# Side-chain variants of a minibinder against Autophagy-related protein 20

The target is the PX domain of Autophagy-related protein 20 from *Gibberella zeae*: YENPKLSILITDAGKSIESGGRYIVYTIKTGDLEVRRRYSEFASLRDALTRLHPTLIVPPIPEKHTMADYAANPTNAKQDQQIIDLRKRMLAVFLNRCRRMEEIRTDGVWWRFFDPNASWS

The starting design is a 64-residue minibinder: SEEIFKALKKQFLDDEEFNAQLHAYVFQLLYNDNIGLTEEEEARKDAEAFKEFMAFAKRKQAEQ

Predicted complex (target, then binder):
Amino acid sequence: YENPKLSILITDAGKSIESGGRYIVYTIKTGDLEVRRRYSEFASLRDALTRLHPTLIVPPIPEKHTMADYAANPTNAKQDQQIIDLRKRMLAVFLNRCRRMEEIRTDGVWWRFFDPNASWS
Amino acid sequence: SEEIFKALKKQFLDDEEFNAQLHAYVFQLLYNDNIGLTEEEEARKDAEAFKEFMAFAKRKQAEQ
Repeated sequence: YENPKLSILITDAGKSIESGGRYIVYTIKTGDLEVRRRYSEFASLRDALTRLHPTLIVPPIPEKHTMADYAANPTNAKQDQQIIDLRKRMLAVFLNRCRRMEEIRTDGVWWRFFDPNASWS
Repeated sequence: SEEIFKALKKQFLDDEEFNAQLHAYVFQLLYNDNIGLTEEEEARKDAEAFKEFMAFAKRKQAEQ
């Protein structure tokens, strides 16, 4: 069973300390579940959904190159935060659009993405 | 309607050009910049994007 009323929130986004700030980690909450995912994990989810549902119009996410363009050679913390906030909003739109699709909601790969105890990568 | 897009997706399942254009169209609908736009202005932009995509899809179908 699903709860289609539960929206998905991205409650935090920040640079990974382990990578020296090389990538952003997003904190995602849905109901009682909370997971941390990076951009490449969102891309992996979309690729899996597209392979599993080839005739379904899976919502796009921004390409990694496009998100790097938003960072546009800044060393400035304000510009970094603006880009991070934009990416956070776009990825939340992606997840919430996917949540509305029954073919996706009933797929185990979708729920594994939100399972903090399941291996994703 | 969604049924039209699903049928077109089936028809052009492995067509790289079609899938790129569909991706761009859905990207615009999903992430369009609505800052400072009224609902009417958003609807006009969405209608124009739909018209352009459907014109492209008709051309692709004619090439078959």

The target site combines a proline-rich loop, running from P54 to P62, with helices that present nonpolar L86, M90, V93 and F94 and charged R46, R89, R97 and E103. The binder meets it with two helices and the loop between them. Every structure and outcome described here is a computational prediction, not a measurement.

Each trial mutates the parent sequence, the best design up to that point.

## Trial 1: L22Y

L22Y, in binder helix 2, is predicted to destabilize the complex severely. The leucine rests against target I57, whereas the tyrosine variant has no reliable binding pose. A larger ring with a polar tip may not fit here, and L22 stays.

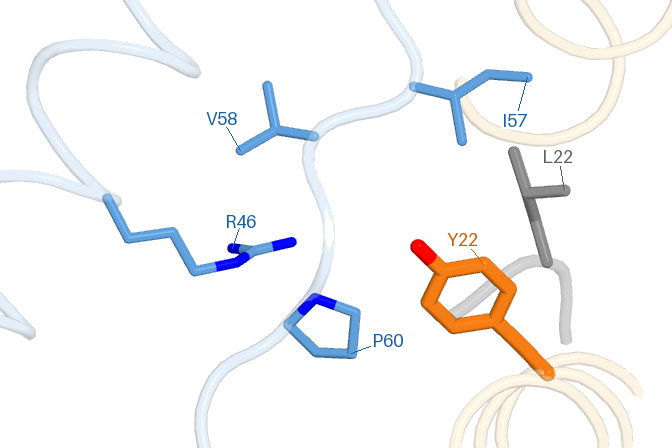
L22Y with target R46, I57, V58 and P60, showing the old side chain in gray, the new in orange and the target's residues in blue. Here and below, any dashes link polar atoms that lie close in one sampled model; the discussion ignores those that don't recur across predictions.

## Trial 2: K6R

K6R, in helix 1, leaves the modelled interface about as good as before. Either positive side chain forms a salt bridge with target E103. Elsewhere, binder D33 pairs with target R89, while binder F27 loses target P62. The parent sequence is unchanged.

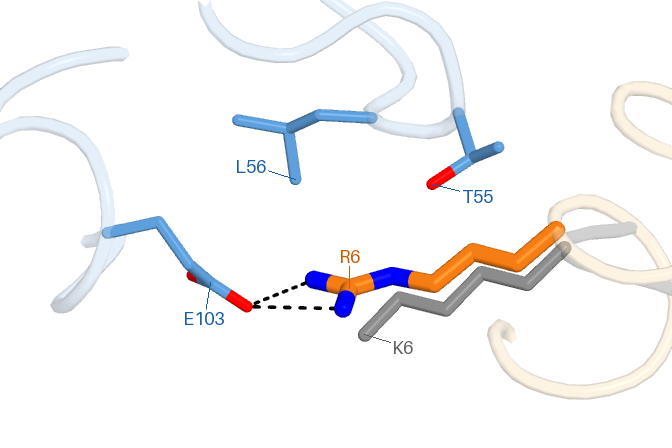
K6R with target T55, L56 and E103.

## Trial 3: H23F, L30W and Y31M

With H23F, L30W and Y31M together in helix 2, the modelled interface deteriorates sharply. The original residues all touch target P60, and binder Y31 hydrogen-bonds to its backbone. The variant cannot be placed with confidence. Added bulk or loss of that bond could contribute, but no single mutation can be blamed, and none is kept.

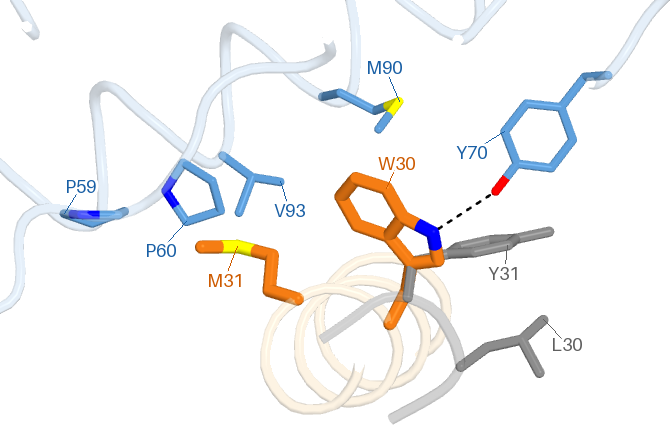
Y31M and L30W with target P59, P60, Y70, M90 and V93, the old binder overlaid on the new pose.

## Trial 4: F27I

F27I, in helix 2, is expected to hurt greatly. Phenylalanine lies against target P60, P62 and M90; with isoleucine, the pose becomes uncertain. Isoleucine branches close to the backbone, which may suit this helical position poorly. The mutation is dropped.

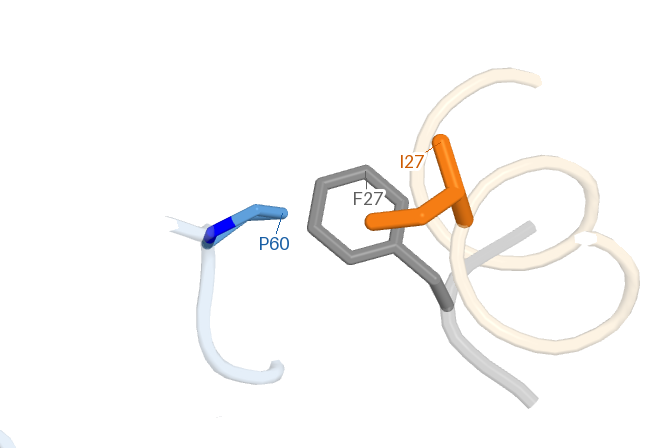
F27I with target P60, the old binder overlaid on the new pose.

## Trial 5: K9P

The prediction for K9P, in helix 1, is a strongly destabilized complex. Lysine contacts target T55, but no dependable pose emerges with proline. Proline lacks the backbone NH needed for helical hydrogen bonding and probably distorts the helix. K9 is retained.

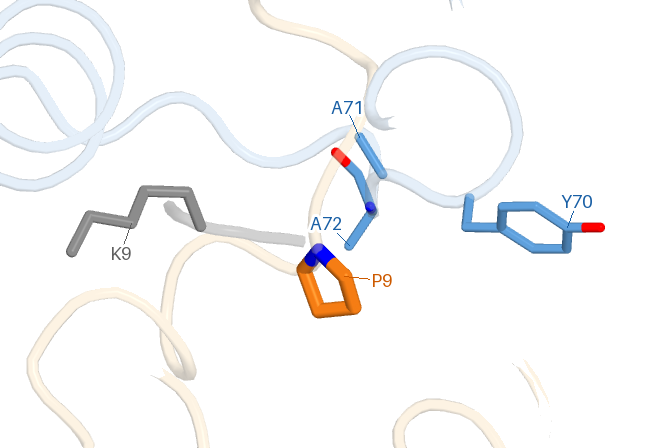
K9P with target Y70, A71 and A72, the old binder overlaid on the new pose.

## Trial 6: H23S

The modelled interface deteriorates greatly with H23S, in helix 2. Histidine leans on target P60, while the serine variant has no trustworthy placement. A small, neutral side chain may offer too little to replace the ring, so the starting design remains the parent sequence.

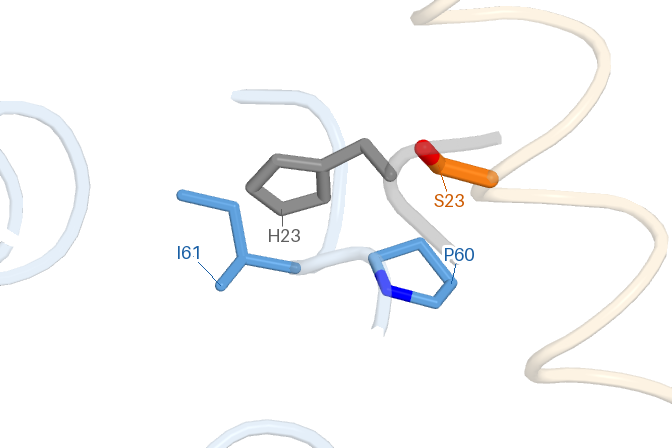
H23S with target P60 and I61, the old binder overlaid on the new pose.

## Trial 7: F5L

F5L, in helix 1, is expected neither to help nor to hurt. Leucine only grazes target I57, which phenylalanine contacts well. Binder K6 also loses target E103, and binder Y31 loses target P60. In apparent compensation, binder K9 hydrogen-bonds to the backbone of target L56, and binder N34 reaches target L86 and M90. F5 stays.

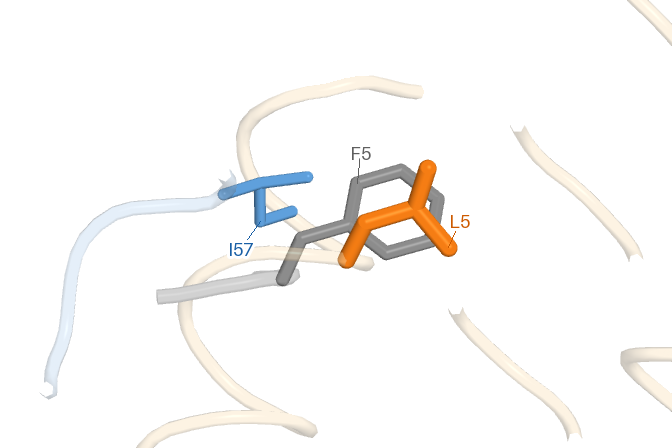
F5L with target I57.

## Trial 8: L13N

L13N, in the binder's loop, is predicted to destabilize the complex. Leucine covers target P54 and T55, but asparagine keeps only P54. Binder F27 and Y31 also lose packing against target P62 and P60, respectively. A polar amide seems a poorer cover for this end of the target loop, and it is not kept.

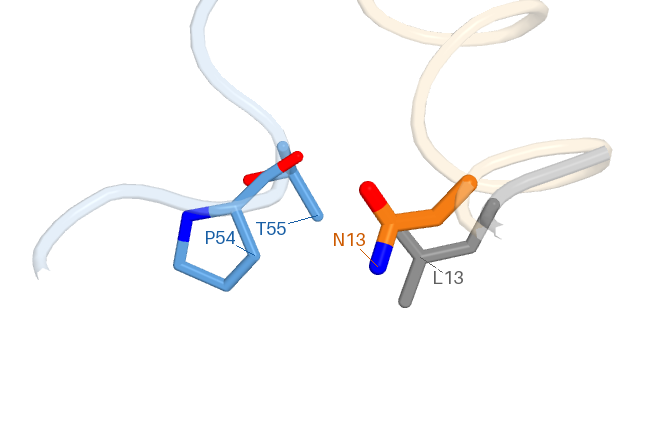
L13N with target P54 and T55.

## Trial 9: F27M, D33E and N34V

When F27M, D33E and N34V enter helix 2 together, the modelled interface improves. Neither D33 nor N34 has a steady target partner. The longer E33 forms a salt bridge with target R97 and touches target V93. Nonpolar V34 nestles against target L86, R89 and M90, and its backbone hydrogen-bonds to R89.

Binder M27 keeps only target P60 from phenylalanine's contacts, while binder H23 loses its packing there and Y31 its hydrogen bond. The gains at 33 and 34 plausibly outweigh such losses, though no mutation is tested alone. All three join the parent sequence.

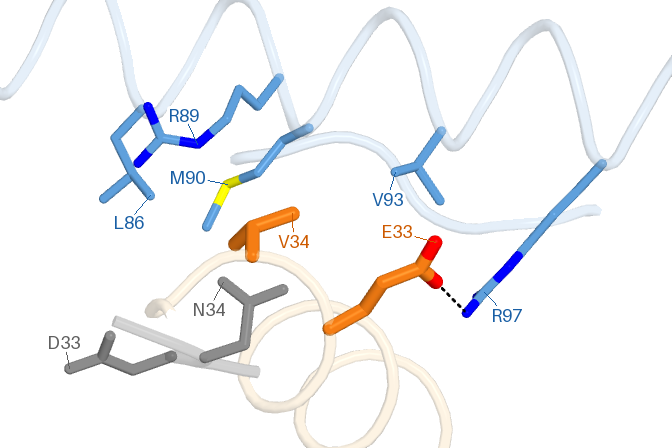
N34V and D33E with target L86, R89, M90, V93 and R97, the old binder overlaid on the new pose.

## Trial 10: H23D

H23D, in helix 2, is expected to help. In this parent sequence histidine has no steady target contact, whereas aspartate forms a salt bridge with target R46 and touches target P60. Binder L22, V26 and M27 also gain contacts along the target loop, although K10 and L30 lose some. Given the serine result, charge is a likelier explanation than small size, but the two parent sequences differ. D23 is carried forward.

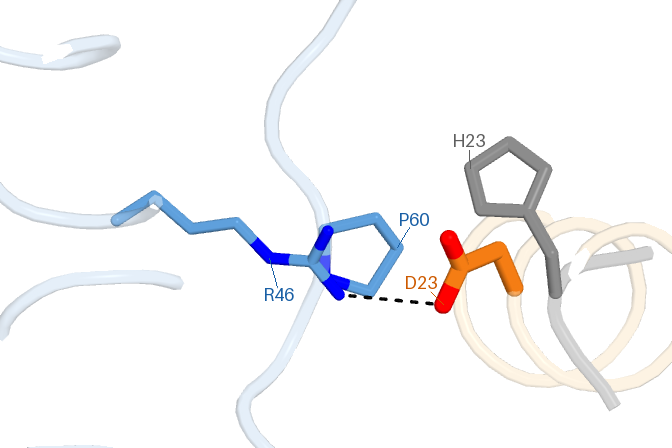
H23D with target R46 and P60.

## Trial 11: Y31K

With Y31K, in helix 2, the modelled interface deteriorates. Tyrosine sits against target L86; lysine touches target M90 instead. A flexible, positive side chain probably suits this nonpolar patch near target R89 less well than a ring does. Y31 stays.

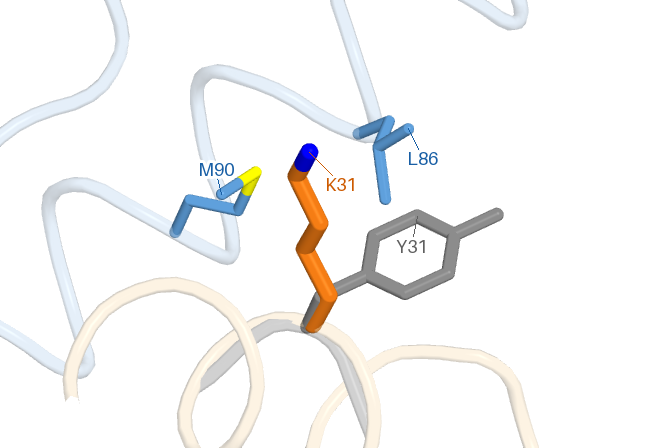
Y31K with target L86 and M90.

## Trial 12: M27W

M27W, in helix 2, makes little predicted difference to stability. Tryptophan keeps methionine's contacts with target P60, I61, P62 and M90, and adds packing and a hydrogen bond to target Y70. The contacts do not clearly explain why this brings no benefit. M27 is retained.

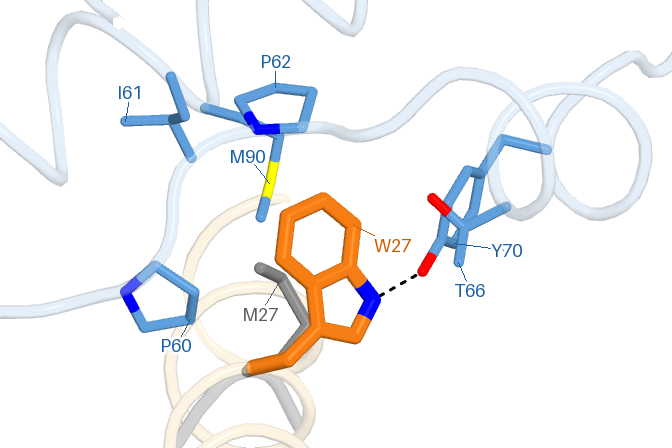
M27W with target P60, I61, P62, T66, Y70 and M90.

## Trial 13: K6R

On the present parent sequence, K6R in helix 1 is predicted to stabilize the complex slightly. Here lysine merely brushes target I57, while arginine forms a salt bridge with target E103. In trial 2 lysine already makes that bridge, which may explain why the same mutation is neutral there. R6 is adopted.

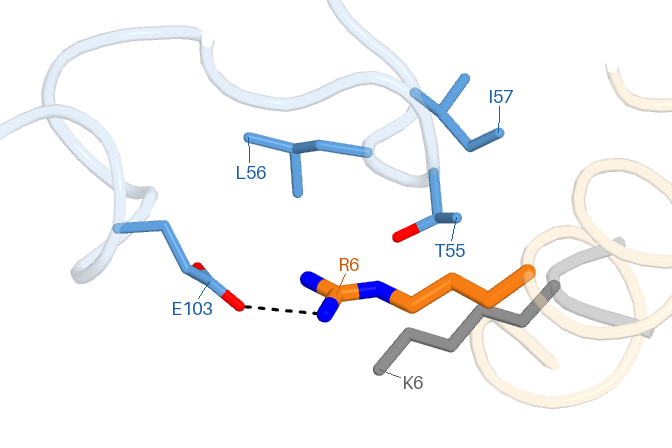
K6R with target T55, L56, I57 and E103.

## Trial 14: L30M

The modelled interface improves with L30M, in helix 2. Methionine preserves leucine's contacts with target P59, V93, F94 and R97 and adds target P60. Binder Y31 gains target L86, while binder V26 loses target P59. An unbranched, flexible chain may fit better between the target's loop and helix. M30 is carried forward.

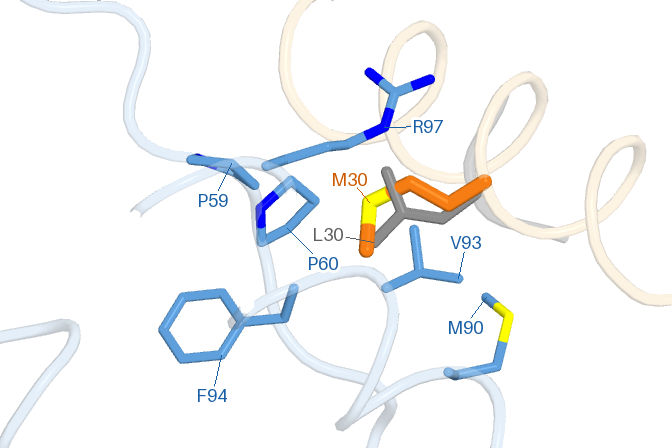
L30M with target P59, P60, M90, V93, F94 and R97.

## Trial 15: M27A

M27A, in helix 2, is expected to have little effect. Methionine spans target P60, I61, P62 and M90, whereas alanine scarcely reaches P60 and M90. This packing therefore seems dispensable in this parent sequence. The cost of F27I may reflect its branching, or a starting interface that depends more on this position. M27 stays.

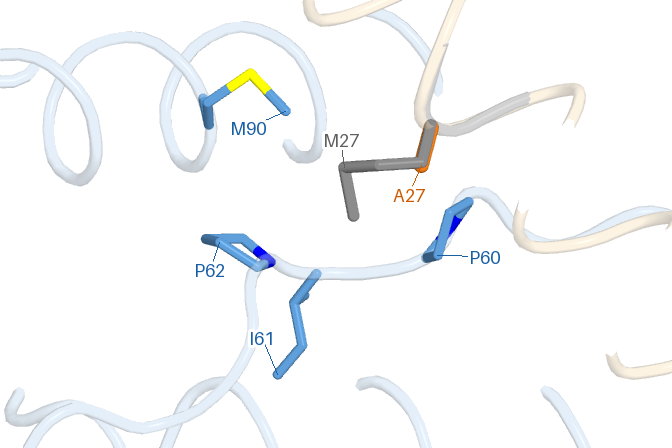
M27A with target P60, I61, P62 and M90.

## The final design

The best design, from trial 14, carries K6R, H23D, F27M, L30M, D33E and N34V. Its interface is confidently modelled and is predicted to be far better than the starting one.

Final sequence: SEEIFRALKKQFLDDEEFNAQLDAYVMQLMYNEVIGLTEEEEARKDAEAFKEFMAFAKRKQAEQ

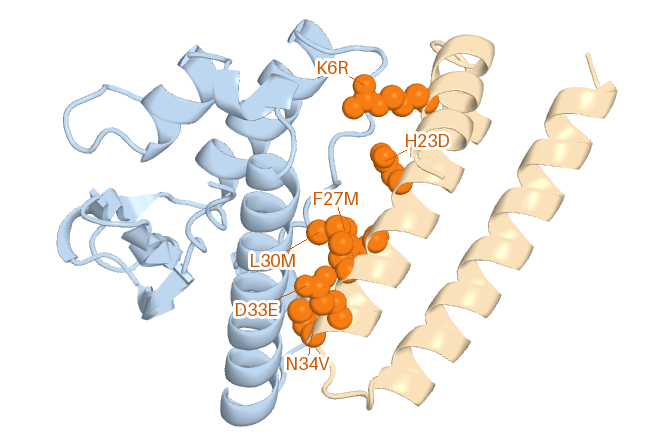
The final complex, with the target in pale blue, the binder in pale orange and side chains that differ from the start as orange spheres.

## What this target wants from a binder

The predictions favor a nonpolar face along the target's proline-rich loop and neighboring helix. On the binder, this means leucines at 13 and 22, a flexible methionine at 30 and tyrosine at 31. Valine at 34 and glutamate at 33, facing target M90 and R97 respectively, are favored as part of a combined change. Complementary charges complete the face: aspartate at 23 for target R46 and, more modestly, arginine at 6 for target E103.

Binder position 5 accepts phenylalanine or leucine, and in the later designs position 27 tolerates methionine, tryptophan or alanine. In the backgrounds tried, the predictions disfavor proline at 9, asparagine at 13, tyrosine at 22, serine at 23, isoleucine at 27, lysine at 31, and the combination of H23F, L30W and Y31M.